# Editing a minibinder against a Sphingomonas LprI-like protein

The binder covers a helical face of a Sphingomonas lysozyme inhibitor LprI-like N-terminal domain-containing protein, a surface that mixes leucines and tyrosines with several arginines. The binder has 67 residues and makes most of its contacts through its fourth helix.

Target sequence: MRRVILIAGALSAAPAAAQSASDYRAADTQLNAAYRTVMARMQQIDRGTKPSDLPAPERSGPTYAQALLASQRAWLAYRDANCRAFSYEYRGGSAQGLSNRVCLTRVTRARTAELRQMQSIFAPK

Starting binder: SSEEKLKKMSTEELEEILKKLIKGDKVSEKYVNYLAEILPDINVDEDTIGSYREMFIDEIREILSER

This is the structural model for those sequences.
Amino acid sequence: MRRVILIAGALSAAPAAAQSASDYRAADTQLNAAYRTVMARMQQIDRGTKPSDLPAPERSGPTYAQALLASQRAWLAYRDANCRAFSYEYRGGSAQGLSNRVCLTRVTRARTAELRQMQSIFAPK
Amino acid sequence: SSEEKLKKMSTEELEEILKKLIKGDKVSEKYVNYLAEILPDINVDEDTIGSYREMFIDEIREILSER
């Protein structure tokens, strides 16, 4: 603990495990912030959209907020399945959890970039 | 689908679950695990539980907004 007290959070004996947990928490925080920002914008667009603004087929389709929510639901299912598959490099071993978390962090950061692109696309002019 | 099963729940039940999820403490995690058990094709662990919590909050808010 002597040197680890100087490097906060090092009660675990494995610096890689502590860093991966910190990296994932940061990635998750950024994802949720980006998602909330885009969701708020989609809801704003929905409040300004009249049925007469849309051709008939689109009037029964999902709203902007509903489309984003469906996208996020599908992405969560994809991320977790994909990272489970990647973690099978170490299936049943002591490194499987770390491998899964590294994948979760990578895929989560990629989604945050996509959400920020959506934010830009749908920004008020 | 999970959305369809959530829509079958009463407004009072959804409002209670939403209140618990928003708190973001150990109680909220119990409610995420509860939803994961009753909804199809959802599996959560200590790393992913927070992302599902956020999704469930939005899903329940969307359902309630339609009522």

However plausible, the structures and binding effects here are computed, not measured. Each mutant is built on, and compared with, the best design so far, called the reference.

## E3W, N43E and E54K

Binder Glu3 and Glu54 form salt bridges with target Arg73 and Arg36, while Asn43 grazes target Asp80. The mutant ranks far lower and cannot be placed reliably. Removing both arginine partners is a likely cause.

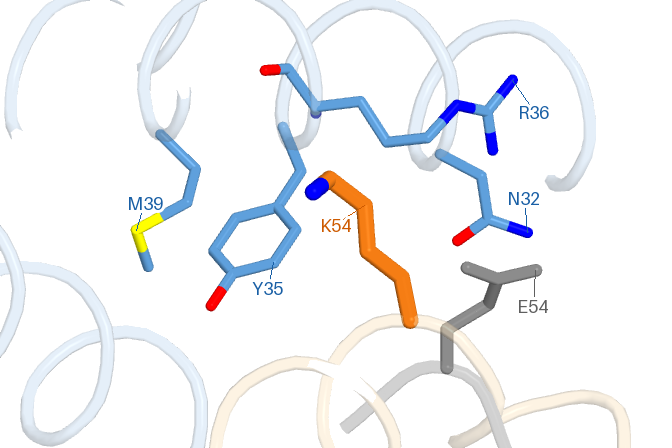
E54K overlaid on the reference pose, with the old side chain gray, the new one orange, and target Asn32, Tyr35, Arg36 and Met39 blue. Here and below, any dashes link polar atoms that lie close in one sampled model; the discussion ignores those that don't recur across predictions.

## K26P, Y31F and S65K

Binder Lys26, in a loop, Tyr31, in helix 3, and Ser65, in helix 4, have no lasting target contacts. This mutant ranks higher and becomes the reference. The replacements make none either, although binder Glu54 now meets target Tyr35, and Met55 reaches target Leu69. Any benefit is presumably indirect, perhaps through proline stiffening the loop.

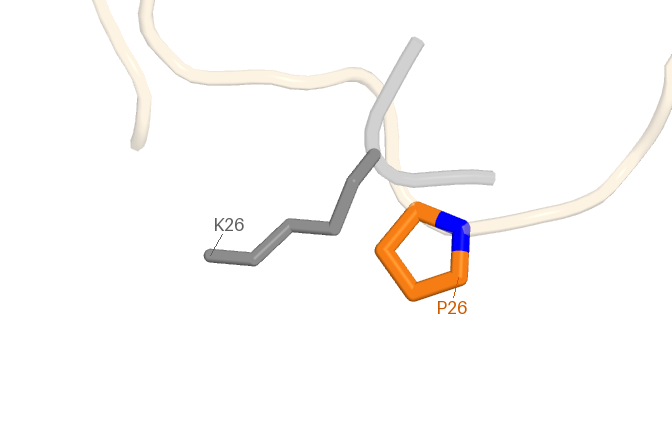
K26P, with the old binder overlaid on the new pose and no target residue nearby.

## E3S, N43S and D58R

Binder Glu3 pairs with target Arg73, and Asn43 brushes target Asp80. Binder Asp58 hydrogen-bonds to target Tyr35 beside Met39 and Leu69. The result ranks far lower, without a dependable pose. Losing two acids and adding arginine probably suits this basic surface poorly.

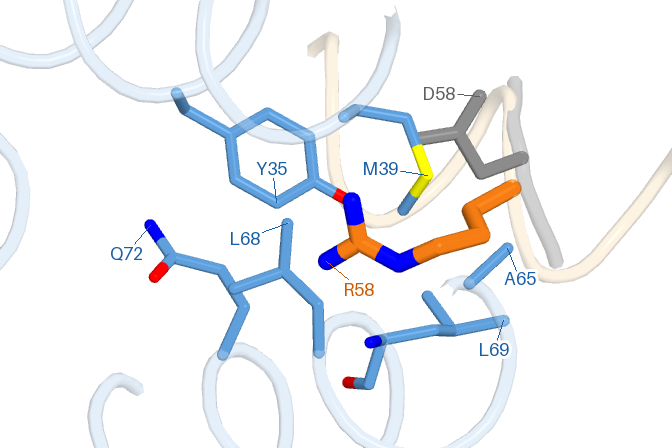
D58R overlaid on the reference pose, near target Tyr35, Met39 and Leu69.

## E3R, D47L and E54K

Binder Glu3, Asp47 and Glu54 bridge to target Arg73, Arg101 and Arg36, respectively. Replacing them together ranks far lower and leaves the placement uncertain. Two reversed charges would face arginines, suggesting repulsion.

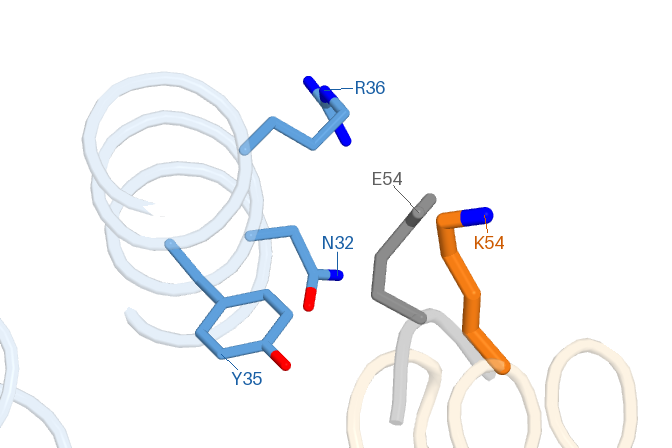
E54K beside target Asn32, Tyr35 and Arg36.

## N43Y, D47Y and E54S

Binder Asn43 skims target Asp80, while Asp47 and Glu54 pair with target Arg101 and Arg36. The mutant ranks far lower. Its Tyr43 stays peripheral, Tyr47 lies against target Ala21, Tyr24 and Arg101, and Ser54 hydrogen-bonds to target Asn32. These contacts apparently cannot offset the lost salt bridges, though the two may matter unequally.

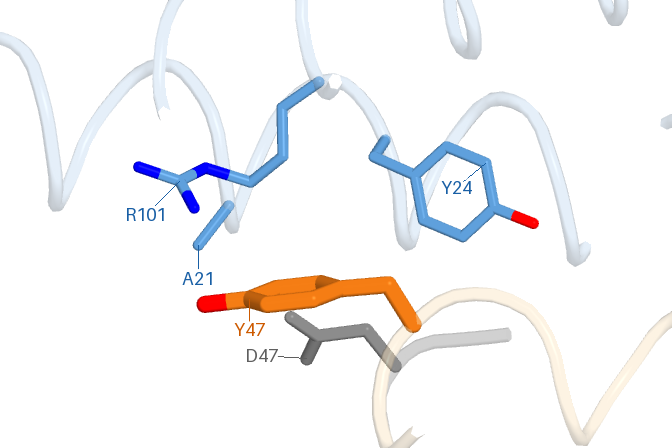
D47Y beside target Ala21, Tyr24 and Arg101.

## K30G, E37K and D58S

Binder Lys30 and Glu37, in helix 3, lie outside the interface, whereas Asp58 touches target Tyr35, Met39 and Leu69. The combination ranks higher and is carried forward. Binder Ser58 keeps the hydrogen bond to target Tyr35, Thr48 regains target Leu104, and Glu62 bonds to target Gln43 while approaching the like-charged Asp46. A small, neutral residue may sit more comfortably beside methionine, but its contribution is not isolated.

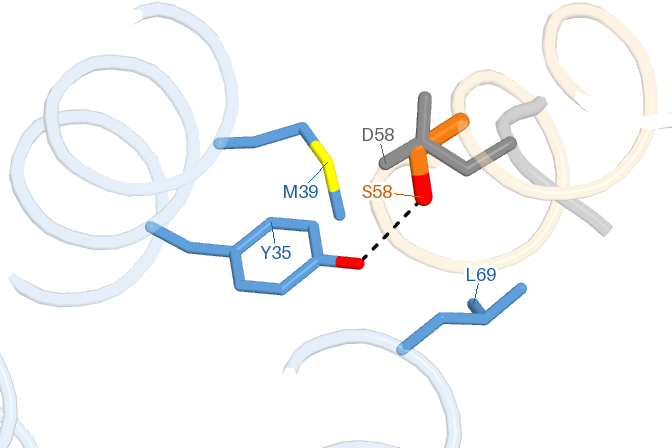
D58S beside target Tyr35, Met39 and Leu69.

## G50L, Y52W and M55L

In the binder's fourth helix, Gly50 grazes target Asp28 and Asn32, Tyr52 contacts target Leu76 and Asp80, and Met55 covers target Leu69, Gln72 and Leu76. The mutant ranks about level, so the reference stays. Binder Leu50 adds little, Trp52 still hydrogen-bonds to target Asp80, and Leu55 covers much the same patch. The chemistry seems largely preserved.

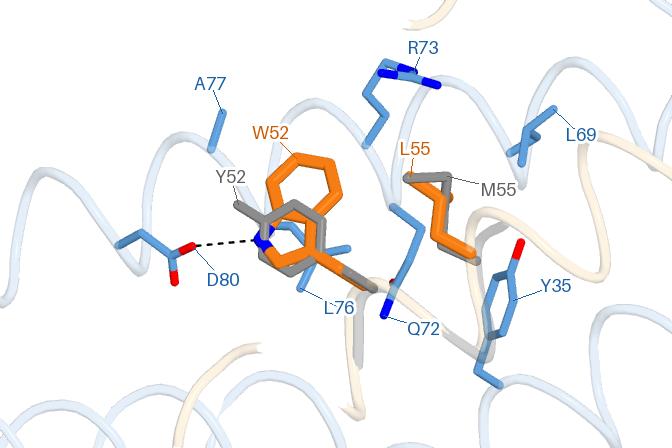
M55L and Y52W with target Leu69, Gln72, Arg73, Leu76 and Asp80.

## V27N, L39F and I49S

Binder loop residues Val27 and Leu39, and Ile49 in helix 4, make no persistent target contact. This mutant ranks higher and takes over as the reference. Its Asn27 just reaches target Arg25, and Ser51 loses a hydrogen bond to target Asp28. The contacts do not explain the gain.

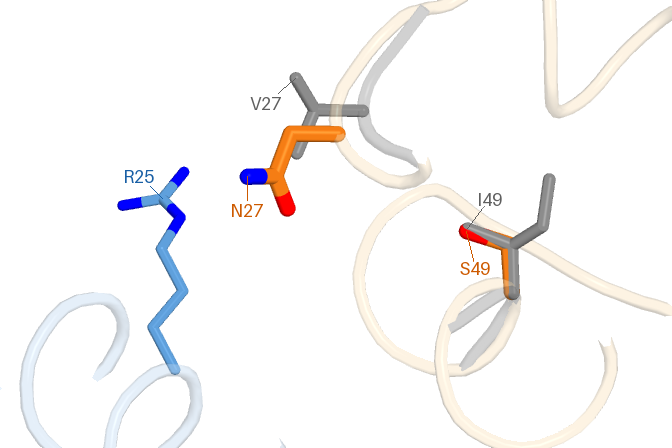
V27N and I49S with target Arg25.

## E3Q, N27Y and S58N

Binder Glu3 pairs with target Arg73, Asn27 brushes target Arg25, and Ser58 bonds to target Tyr35. The mutant ranks lower. Its Tyr27 gains contacts with target Arg25 and Asp28, and Asn58 keeps serine's partners, but Gln3 scarcely reaches target Arg73. The missing salt bridge is a plausible cost, alongside contacts lost by binder Met55 and Glu62.

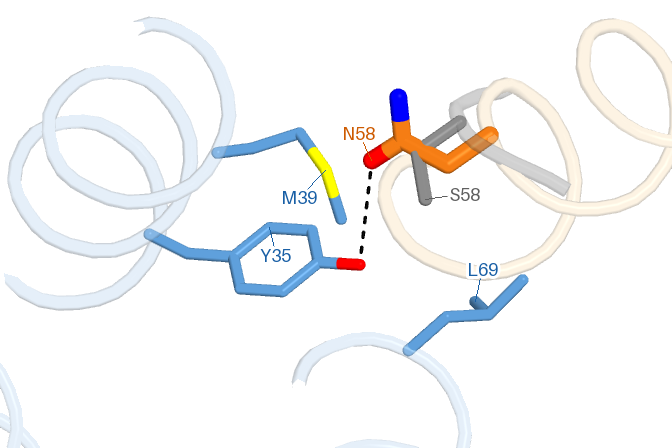
S58N beside target Tyr35, Met39 and Leu69.

## T48I, Y52K and S58Y

Binder Thr48 rests on target Leu104, Tyr52 on target Leu76 and Asp80, and Ser58 on target Tyr35 and Met39. This set ranks far lower, and no convincing complex emerges. Lost aromatic packing at binder position 52 or crowding at 58 could be responsible.

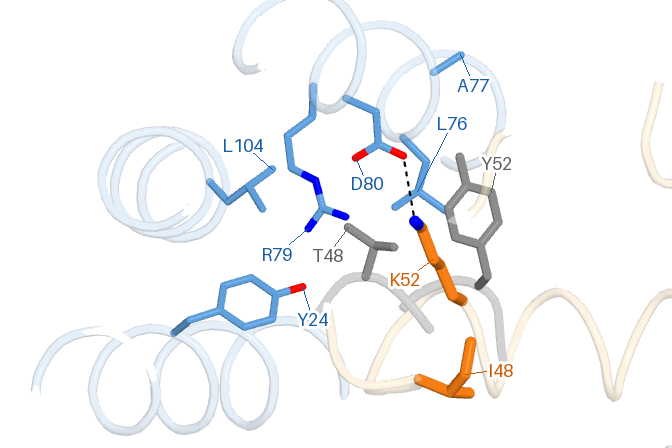
Y52K and T48I with target Leu76, Asp80 and Leu104.

## D47W, M55T and K65N

Binder Asp47 holds target Tyr24 and Arg101, Met55 spans target Leu69 and Leu76, and Lys65 grazes target Gln43. The mutant ranks far lower. Its Trp47 and Asn65 find no steady partner, while Thr55 hydrogen-bonds to target Arg73 but leaves Leu76. Binder Glu3 also loses its salt bridge, suggesting disruption across the interface.

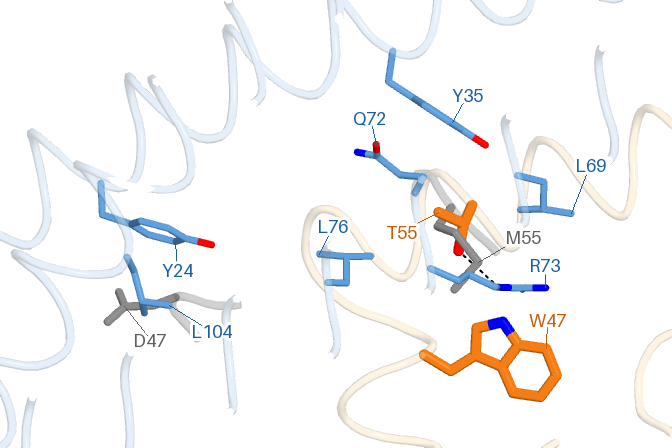
M55T and D47W with target Tyr24, Leu69, Arg73 and Leu76.

## E54D, S58D and E59Y

Binder Glu54 and Glu59 pair with target Arg36 and Arg73, and Ser58 bonds to target Tyr35. Together the edits rank far lower. Both new aspartates keep those polar interactions, but Tyr59 only lies against target Leu69 and Arg73. Its missing charge is a likely cost, and restoring binder Asp58 may add to it.

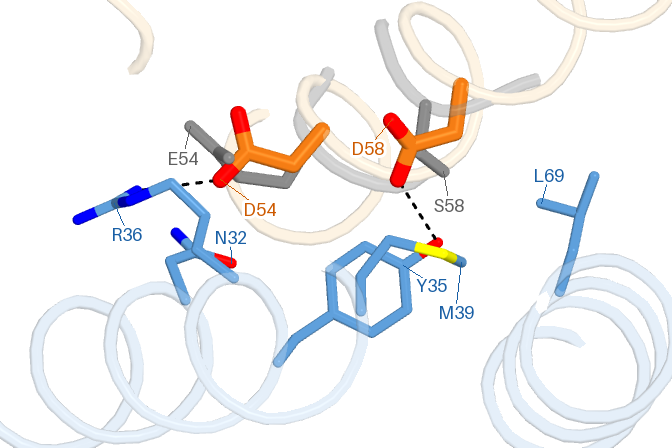
S58D and E54D with target Tyr35, Arg36 and Met39.

## E3D, S51K and E66Y

Binder Glu3, Ser51 and Glu66 make polar contacts with target Arg73, Arg79 and Gln66, respectively. The mutant ranks far lower. Its shorter Asp3 loses contact, and Tyr66 shifts to target Thr63. Binder Lys51 gains a salt bridge to target Asp28 but presses against Leu31, Trp75 and the positive Arg79, probably an awkward place for its charge.

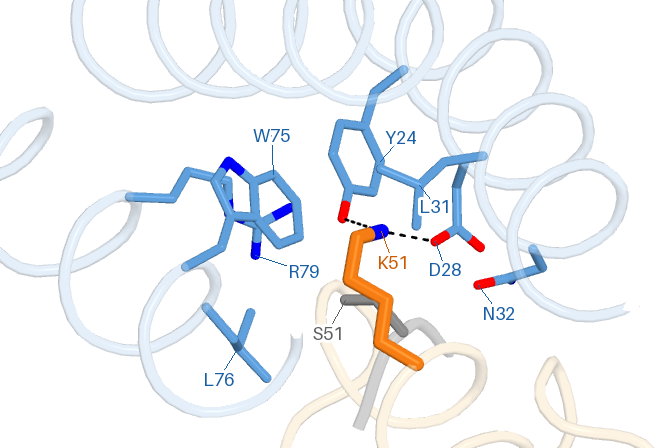
S51K among target Tyr24, Asp28, Leu31, Trp75 and Arg79.

## E3K, M55L and E62H

Binder Glu3 pairs with target Arg73, Met55 covers the target's leucine patch, and Glu62 bonds to target Gln43. This combination ranks far lower. Binder Lys3 now faces target Arg73, Leu55 leaves target Leu69, and His62 moves to target Gln66 and Leu69. Since leucine at 55 was tolerated earlier, charge repulsion is the stronger suspect.

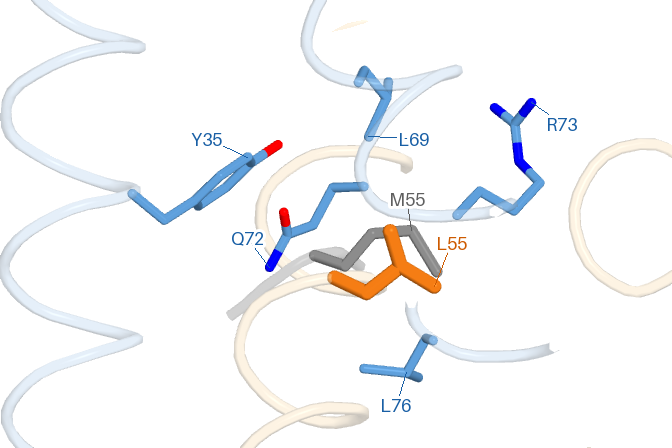
M55L with target Leu69, Gln72, Arg73 and Leu76.

## D47Y, E59I and E62D

Binder Asp47 and Glu59 bridge to target Arg101 and Arg73, while Glu62 bonds to target Gln43. The mutant ranks far lower. Its Tyr47 trades charge pairing for packing, Ile59 keeps only target Leu69, and Asp62 switches to target Gln66. Losing the acid at 59 again looks costly, though binder Ser51 and Met55 lose contacts too.

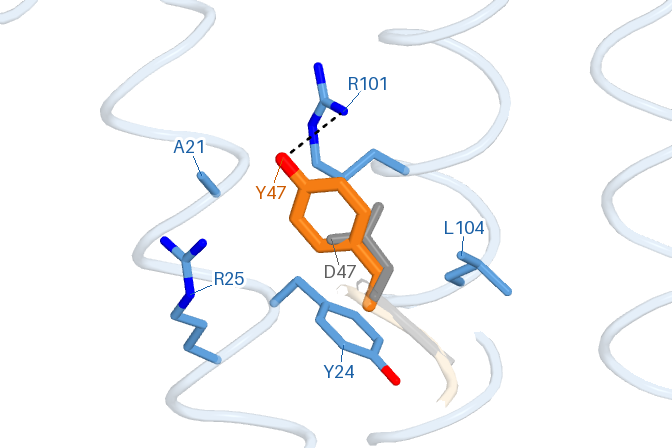
D47Y near target Ala21, Tyr24 and Arg101.

## E3Y, Y52R and M55T

Binder Glu3 pairs with target Arg73, while Tyr52 and Met55 share target Leu76. The edited design ranks far lower. Its Arg52 gains a salt bridge to target Asp80, but Tyr3 merely leans on target Arg73, and Thr55 loses target Leu69 and Arg73. The new charge pair seemingly cannot repay these losses.

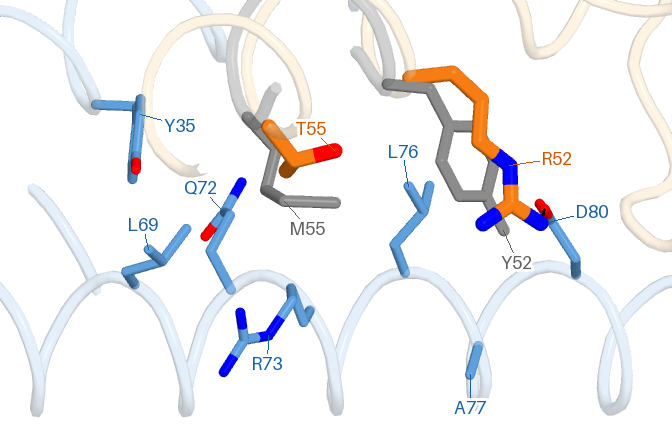
M55T and Y52R with target Leu69, Arg73, Leu76 and Asp80.

## T48I, S51I and E54D

Binder Thr48 touches target Leu104, Ser51 bonds to target Arg79, and Glu54 pairs with target Arg36. The mutant ranks far lower, with its docking unresolved. Isoleucine at 51 may be too bulky and lacks serine's hydroxyl, but both other edits also appeared in low-ranking mutants.

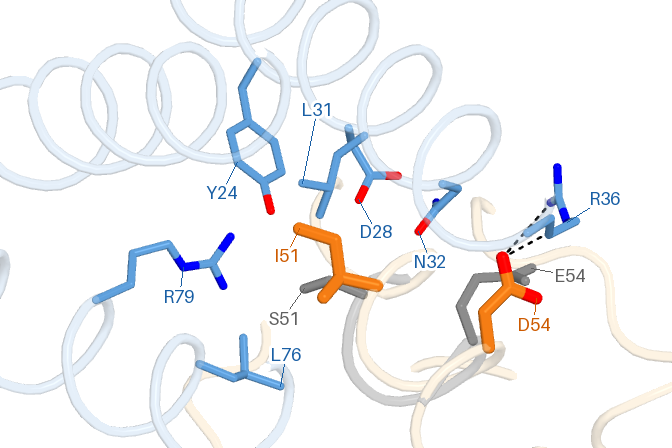
S51I and E54D with target Asp28, Asn32, Arg36 and Arg79.

## D47Y, K65Y and E66Y

Binder Asp47 engages target Tyr24 and Arg101, Lys65 skims target Gln43, and Glu66 bonds to target Gln66. The ranking is essentially unchanged, and the reference stays. Binder Tyr65 and Tyr66 make only glancing contacts. Its Tyr47 keeps the backbone hydrogen bond to target Tyr24 and covers Ala21 and Arg101, so packing may substitute for this salt bridge.

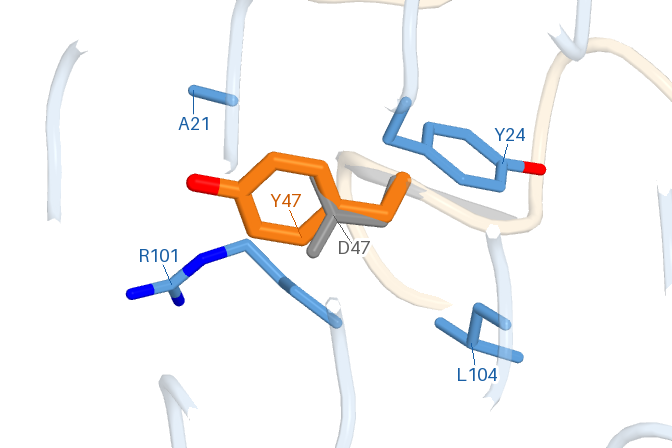
D47Y with target Ala21, Tyr24, Arg101 and Leu104.

## What this target wants from a binder

The best design combines K26P, Y31F and S65K with K30G, E37K and D58S, then V27N, L39F and I49S. It ranks far higher than the start and has a confidently predicted interface. Only D58S changes a steady contact residue, so much of the gain may be indirect.

Final binder: SSEEKLKKMSTEELEEILKKLIKGDPNSEGFVNYLAKIFPDINVDEDTSGSYREMFISEIREILKER

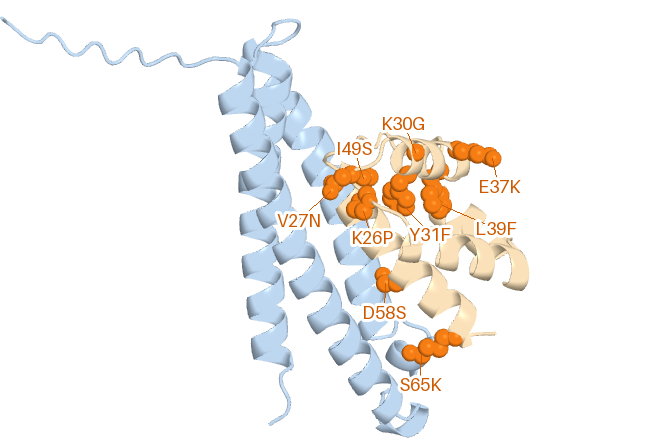
The final complex, with the target pale blue, the binder pale orange and the changed side chains as orange spheres.

The predictions favor glutamates at binder positions 3 and 59, facing target Arg73, and at 54, facing target Arg36. They favor an aromatic hydrogen-bond donor at 52, against target Leu76 and Asp80, and methionine, or possibly leucine, at 55 over the target's leucine patch. Small polar residues suit 48, 51 and 58, beside target Leu104, Arg79 and Tyr35, while binder Glu62 reaches target Gln43.

Binder position 47 appears to accept aspartate or, in some combinations, tyrosine, and 65 and 66 look permissive. Although edits were never tested singly, the predictions argue against neutralizing or reversing the three arginine-facing glutamates, adding bulk at 51 or 58, placing a positive charge at 52, or shortening 55 to threonine.